Engineer: I'm studying a small three-helix binder against the transposase InsH N-terminal domain-containing protein from Lachnospiraceae. The target sequence is: MLNNKYYNEFFEIGQQKINFSFFELCLPDDDPVYTLKKVMEELDFSGLLANCSDKGRIGYNPIMMYAVVTYANMRGVRAVDRIVELCERDLAFIWLTKGQRPKRDAFYEFKNKKTDG
The starting binder is: SEEEEKEKKRYRKLLRKLIDALADISEEHGDDEGDERIRMLKARLSEDLDPEEDKEALKIAFKILIKFFDSIIQ
How does it sit?

Analyst: Binder helices 1 and 3 lie on the target. In the middle of helix 3, binder F62 packs on target L36, V39, M40, L43 and T70. Helix 1 adds Y11 on T35 and V39, and L14 on T35, L36 and M74. Around that greasy center are charge pairs: binder K55 and K59 with target E42, E7 with K38, E28 with R78. The binder's C-terminal tail reaches target K111, R78 and Y108. All of this is computed, not measured: the poses are predicted, and binding is judged from how those predicted interfaces score.

Engineer: That is the baseline, then. First mutant: R10Y/E28W, both on helix 1. R10 only grazes target D29, D30 and T35, while E28 has its salt bridge with R78. I only have budget for variants that improve binding. Does it qualify?

Analyst: It doesn't; predicted binding goes down. Y10's side chain hydrogen-bonds to the backbone of D29 and packs on D30 and T35, but W28 finds no steady contact. Giving up a positive charge beside two aspartates may contribute, though the swaps can't be separated.

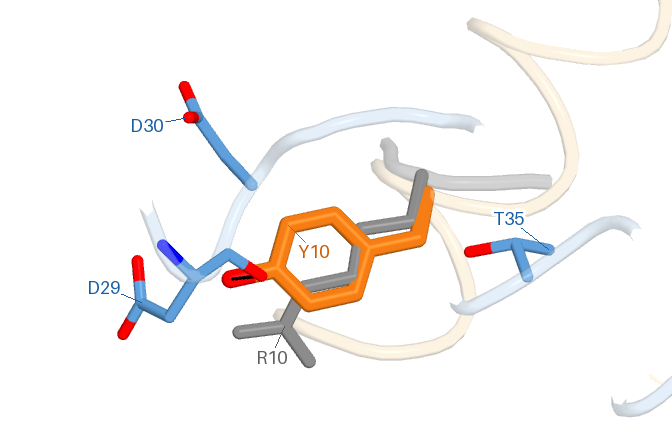
Close-up of R10Y beside target D29, D30 and T35, with the old side chain gray, the new one orange and the target's residues blue. Each close-up shows one of several predicted models, with close polar atoms joined by dashes; the discussion ignores those that don't recur across predictions.

Engineer: Next, Y11S/D70E. Y11 packs on target T35 and V39; D70, late in helix 3, just brushes K111 and T115. Is this mutant a poorer binder than the baseline?

Analyst: Yes, a poorer binder by prediction. Neither new side chain is placed reliably enough to read contacts. Serine is small and polar, so it probably can't replace tyrosine's packing, while D70E at least keeps its charge.

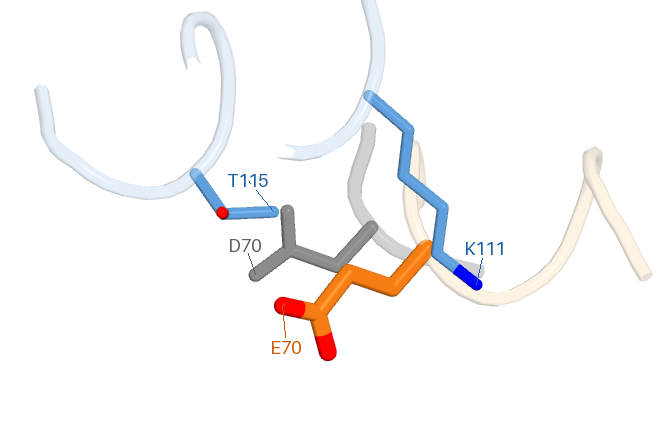
Close-up of D70E with target K111 and T115.

Engineer: L14Y/Q74R. L14 packs on target T35, L36 and M74. Q74, in the tail, packs on R78, pairs with it backbone to backbone, and makes a backbone hydrogen bond to Y108. True or false: this mutant binds less tightly than the baseline?

Analyst: True, it is predicted to bind less tightly. Again the new side chains have no trustworthy placement. Tyrosine is bulkier and more polar than leucine, which may suit that greasy spot less, but Q74R could share the blame.

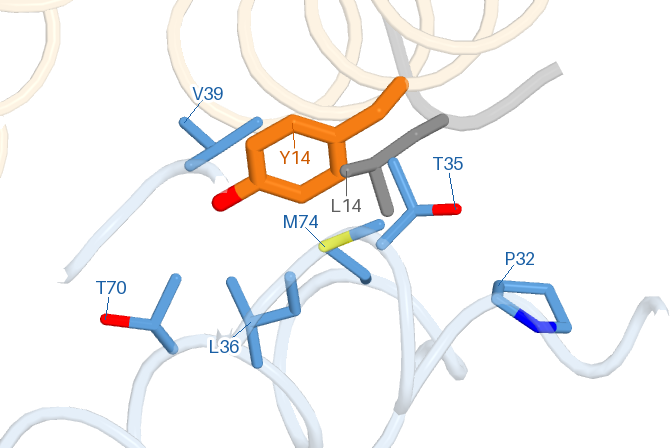
Close-up of L14Y with target P32, T35, L36, V39, T70 and M74.

Engineer: K13S/D70S. K13 packs on target P32 from helix 1, and D70 still only brushes K111 and T115. Would this leave the binder binding any differently?

Analyst: No, essentially no differently in the model. S13 has no steady contact and S70 merely grazes K111. Binder R10 gains packing on D30 as K17 loses M74. The old contacts were light, so perhaps little was at stake. The baseline stays.

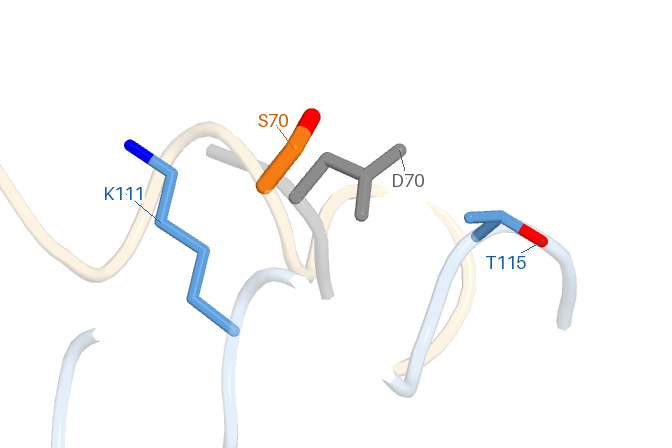
Close-up of D70S with target K111 and T115.

Engineer: D24R/I72L. D24, on helix 1, has no steady contact. I72, near the end of helix 3, packs on target V69 and N73, with a backbone hydrogen bond to N73. Does this one qualify for the budget?

Analyst: It qualifies; predicted binding goes up. R24's side chain now hydrogen-bonds to the backbone of N73, and L72 keeps all of I72's contacts. Nearby, binder I73 gains packing on V80 and F107, and Q74 pairs with V80 backbone to backbone. The extra contacts fit the gain, but don't say which swap brings it. Both carry forward.

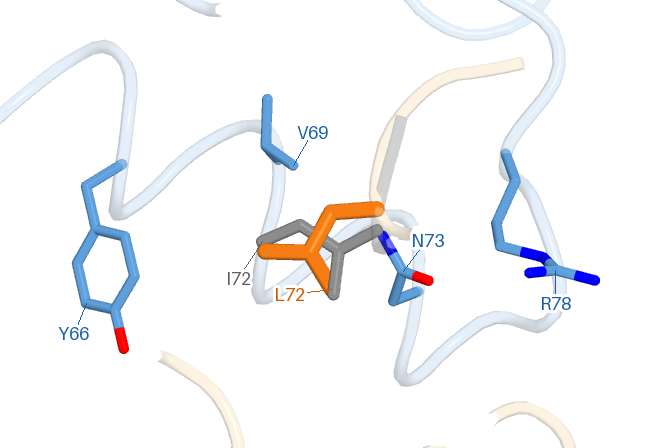
Close-up of I72L with target Y66, V69, N73 and R78.

Engineer: On that new baseline, I66F/K67E, both on helix 3. Binder I66 packs on the target's Y66; K67 touches nothing steadily. A poorer binder?

Analyst: No, a better one, by prediction. F66 packs on target L48 as well as Y66, while E67 still touches nothing. Phenylalanine's larger greasy surface is a plausible reason. Elsewhere, K17 gains P32 and F62 loses a backbone hydrogen bond to Y66. Both swaps join the baseline.

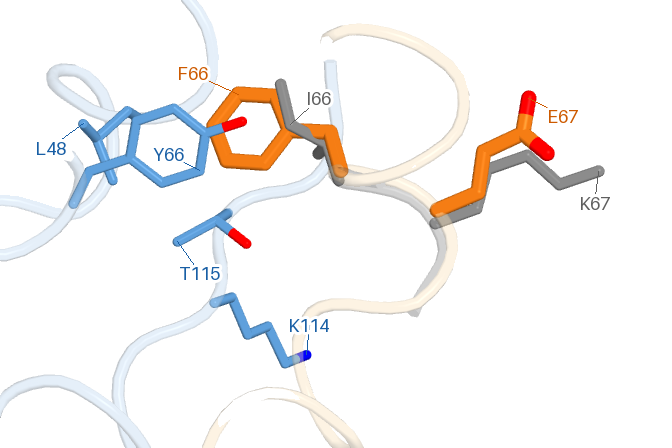
Close-up of I66F and K67E with target L48, Y66, K114 and T115.

Engineer: K13R/L58A. K13 packs on target P32, and L58, on helix 3, packs on V39. True or false: this mutant binds less tightly?

Analyst: False; it is predicted to bind more tightly. R13 still packs on P32, and A58 hardly meets V39. Binder L14 picks up V39 but drops P32, and E56 now sits near E42, a like charge. These contacts don't really explain the gain. Both swaps are kept.

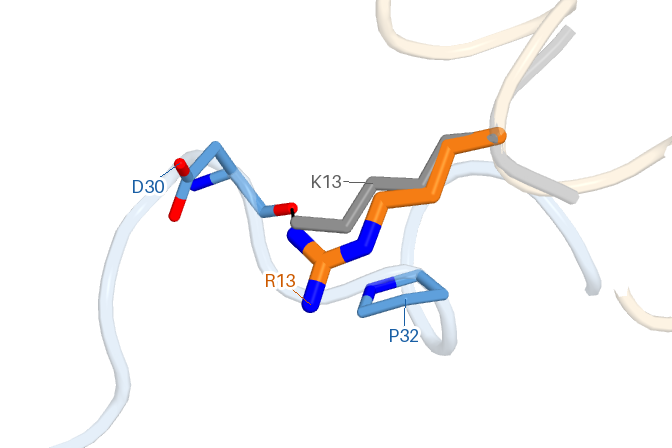
Close-up of K13R with target D30 and P32.

Engineer: R24L/F69Y. R24's side chain holds the backbone of target N73. F69, on helix 3, packs on Y66, F110, K111 and K114. Any difference in binding?

Analyst: Essentially none is predicted. L24 just grazes R78. Y69 trades Y66 for L48, keeps the other three, and its side chain hydrogen-bonds to the backbone of F110. Q74 loses its pairing with V80. Gains and losses may simply offset. The baseline is unchanged.

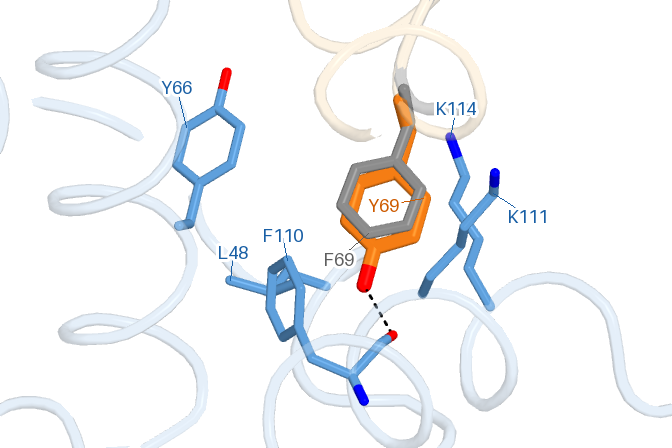
Close-up of F69Y with target L48, Y66, F110, K111 and K114.

Engineer: F66L/F69V. Binder F66 now packs on target L48, Y66 and K114; F69 has the four contacts you just gave. Does this mutant qualify?

Analyst: It doesn't; predicted binding is flat. L66 keeps L48 and Y66, V69 keeps F110 and K114, and D70 gains packing on K111. Both replacements are still greasy, which may be enough here. Neither is carried forward.

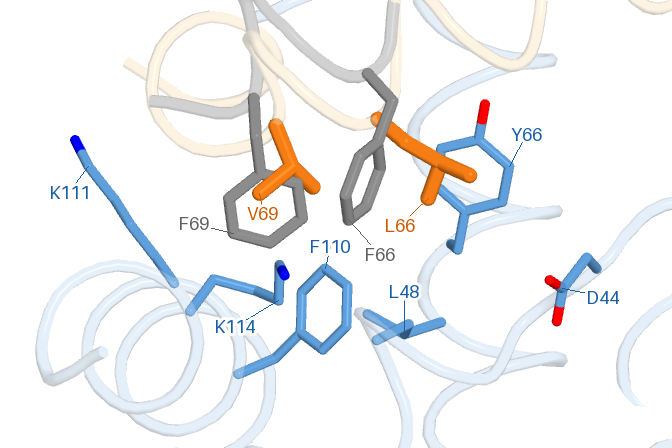
Close-up of F69V and F66L with target D44, L48, Y66, F110, K111 and K114.

Engineer: F62T/F66M. F62 packs on target L36, V39, M40, L43, Y66 and T70, and F66 is as before. Is this a poorer binder?

Analyst: Yes, a far poorer one, by prediction. T62 keeps only L43, while M66 still packs on L48 and Y66. Y11 loses T35, R13 loses P32, and K55 loses its salt bridge with E42. Threonine is probably too small and polar for that greasy patch. The contacts point to position 62, though the pair was never split.

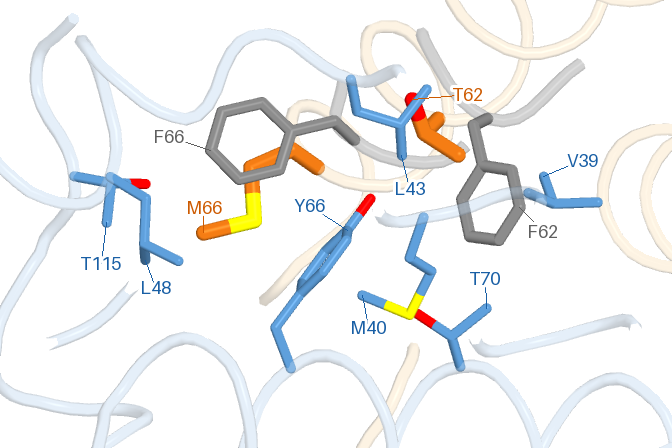
Close-up of F62T and F66M with target V39, M40, L43, L48, Y66, T70 and T115.

Engineer: L14T/K59Y. L14 packs on target T35, L36, V39 and M74. K59, on helix 3, packs on E42 and L43 and has a salt bridge with E42. True or false: less tight than the baseline?

Analyst: True, less tight in the prediction. T14 keeps only T35 and L36, and Y59 merely grazes L43. K55 also lets go of E42. Threonine offers less greasy surface and tyrosine has no charge for E42, so either swap could be costing something.

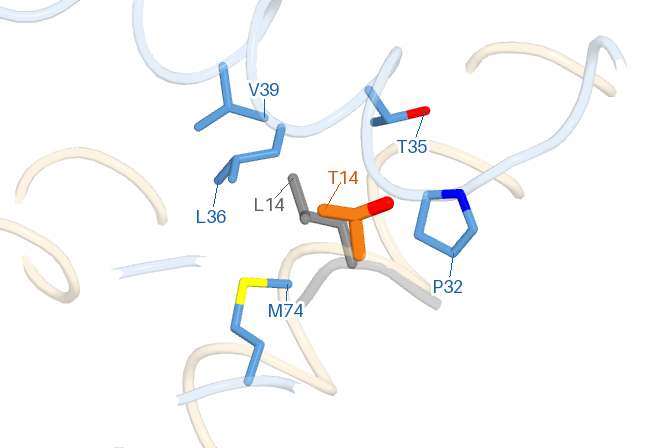
Close-up of L14T with target P32, T35, L36, V39 and M74.

Engineer: F62W/I73Y. F62 has its six contacts; I73, in the tail, packs on target V69, V80, F107 and K111, with a backbone hydrogen bond to K111. Does binding change?

Analyst: Yes, it is predicted to be much weaker. Neither new side chain can be placed with confidence. Tryptophan may be too bulky for the space phenylalanine fills, but I73Y could matter too.

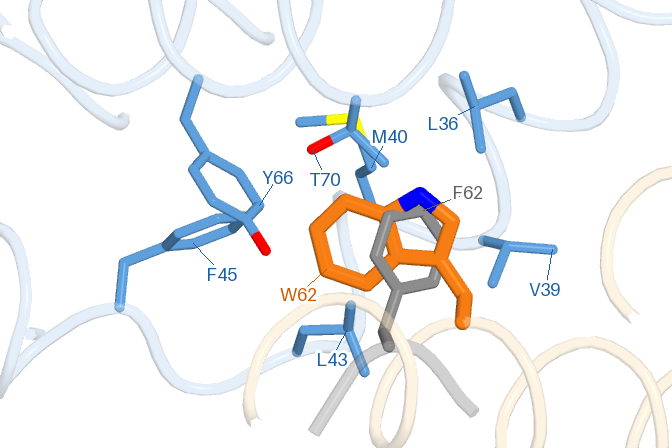
Close-up of F62W with target L36, V39, M40, L43, F45, Y66 and T70.

Engineer: E28K/F69T. E28 has its salt bridge with target R78, and F69 its four contacts. Worth the budget?

Analyst: No; predicted binding is flat. K28 puts a like charge near R78, and T69 keeps just F110 and K114. Q74 gains a backbone hydrogen bond to Y108. On charge alone I'd expect a loss, so the contacts don't explain this result.

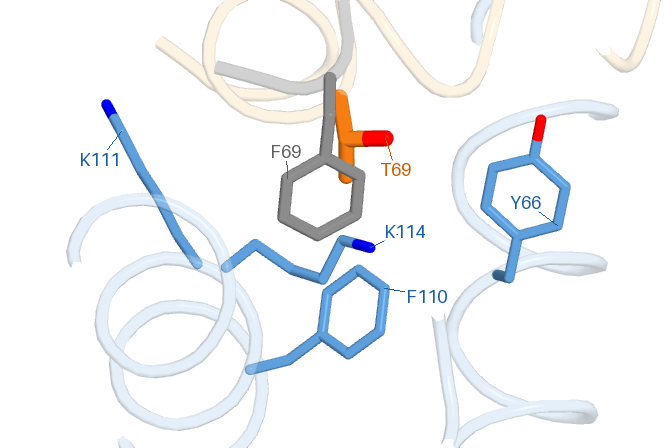
Close-up of F69T with target Y66, F110, K111 and K114.

Engineer: A triple mutant: A21I/F62L/F68N. A21, on helix 1, packs on target N73; F62 has its six contacts; F68 has none that hold. Is it a poorer binder?

Analyst: No, it is a better binder by prediction. I21 reaches M74 as well as N73. L62 keeps L36, V39 and L43, and N68 touches nothing steadily. E7 gains a salt bridge with K38 and K63 packs on L43, while R24 gives up the N73 backbone. Isoleucine's extra greasy surface may help, but three swaps came together. All three carry forward.

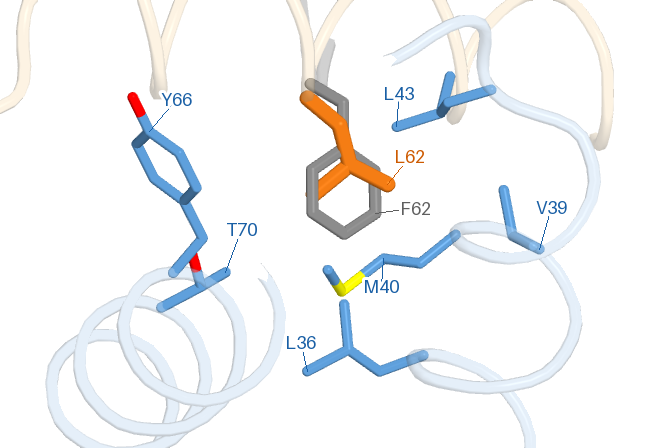
Close-up of F62L with target L36, V39, M40, L43, Y66 and T70.

Engineer: On that baseline, L18T/L62Q. L18, on helix 1, packs on target M74, and L62 on L36, V39 and L43. True or false: this binds less tightly?

Analyst: True, far less tightly in the model, and the whole pose shifts. T18 only grazes V39 and L43. Q62 packs on L43 and D44, and its side chain hydrogen-bonds to the backbone of D44. Salt bridges from E7 to K38 and R10 to D29 disappear. Both swaps put polar groups where greasy ones sat, a likely problem.

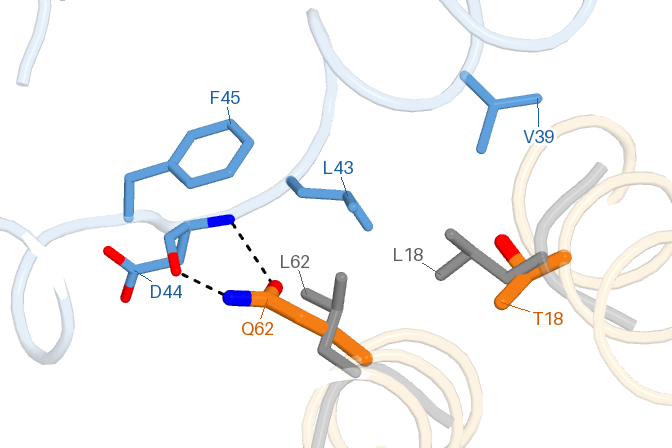
Close-up of L62Q and L18T with target V39, L43, D44 and F45, the old binder laid onto the new pose.

Engineer: D54L/F69V, both on helix 3. D54 has no steady contact; F69 packs on target Y66, V69, F110, K111 and K114. Any different?

Analyst: Essentially no different, by prediction. L54 still touches nothing, and V69 keeps Y66, F110 and K114. L65 gains T70, while S71 loses a backbone hydrogen bond to R78. Valine stays greasy, which may suffice. The baseline stands.

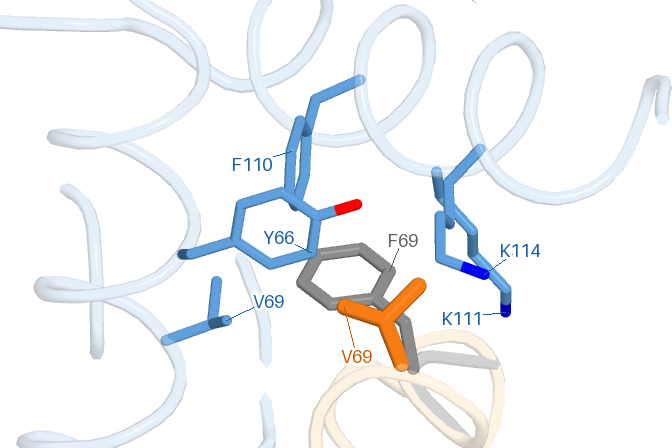
Close-up of F69V with target Y66, V69, F110, K111 and K114.

Engineer: So which design finishes on top?

Analyst: The A21I/F62L/F68N mutant, which also carries D24R, I72L, I66F, K67E, K13R and L58A. It is predicted to bind far better than the start. Its sequence is: SEEEEKEKKRYRRLLRKLIDILARISEEHGDDEGDERIRMLKARLSEDLDPEEDKEAAKIALKILFENFDSLIQ

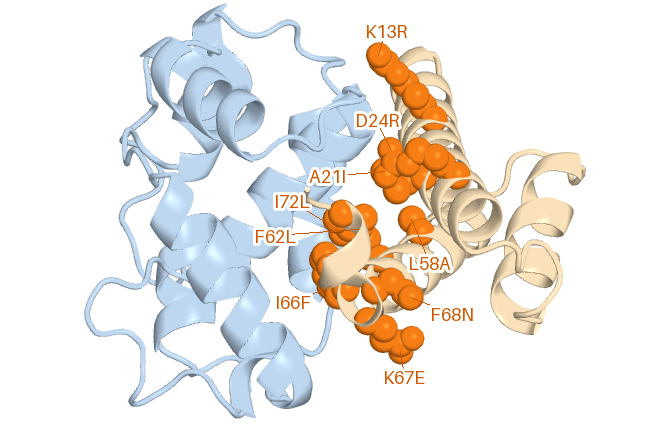
The whole final complex, target pale blue and binder pale orange, with side chains that differ from the start as orange spheres.

Engineer: What does this target want from a binder?

Analyst: The predictions favor a greasy core first. Position 62 should carry leucine or phenylalanine against target L36, V39 and L43; every mutant with threonine, tryptophan or glutamine there fell far behind, always alongside another swap. Whether leucine beats phenylalanine is open. On helix 1, keep leucine at 14 and 18, tyrosine at 11, and probably isoleucine at 21, facing T35, V39, N73 and M74. Position 66 favors a large greasy side chain for L48 and Y66, and 72 a leucine or isoleucine for V69.

Around that core, match charge: lysines at 55 and 59 for E42, a glutamate at 7 for K38, arginines at 10 and 13 for D29 and D30. Positions 28 and 69 look forgiving, since several different side chains there left predicted binding flat. What to avoid is a polar or oversized side chain in the core, or trading away the lysine that faces E42. Most swaps were tested together, so treat these as leanings, not rules.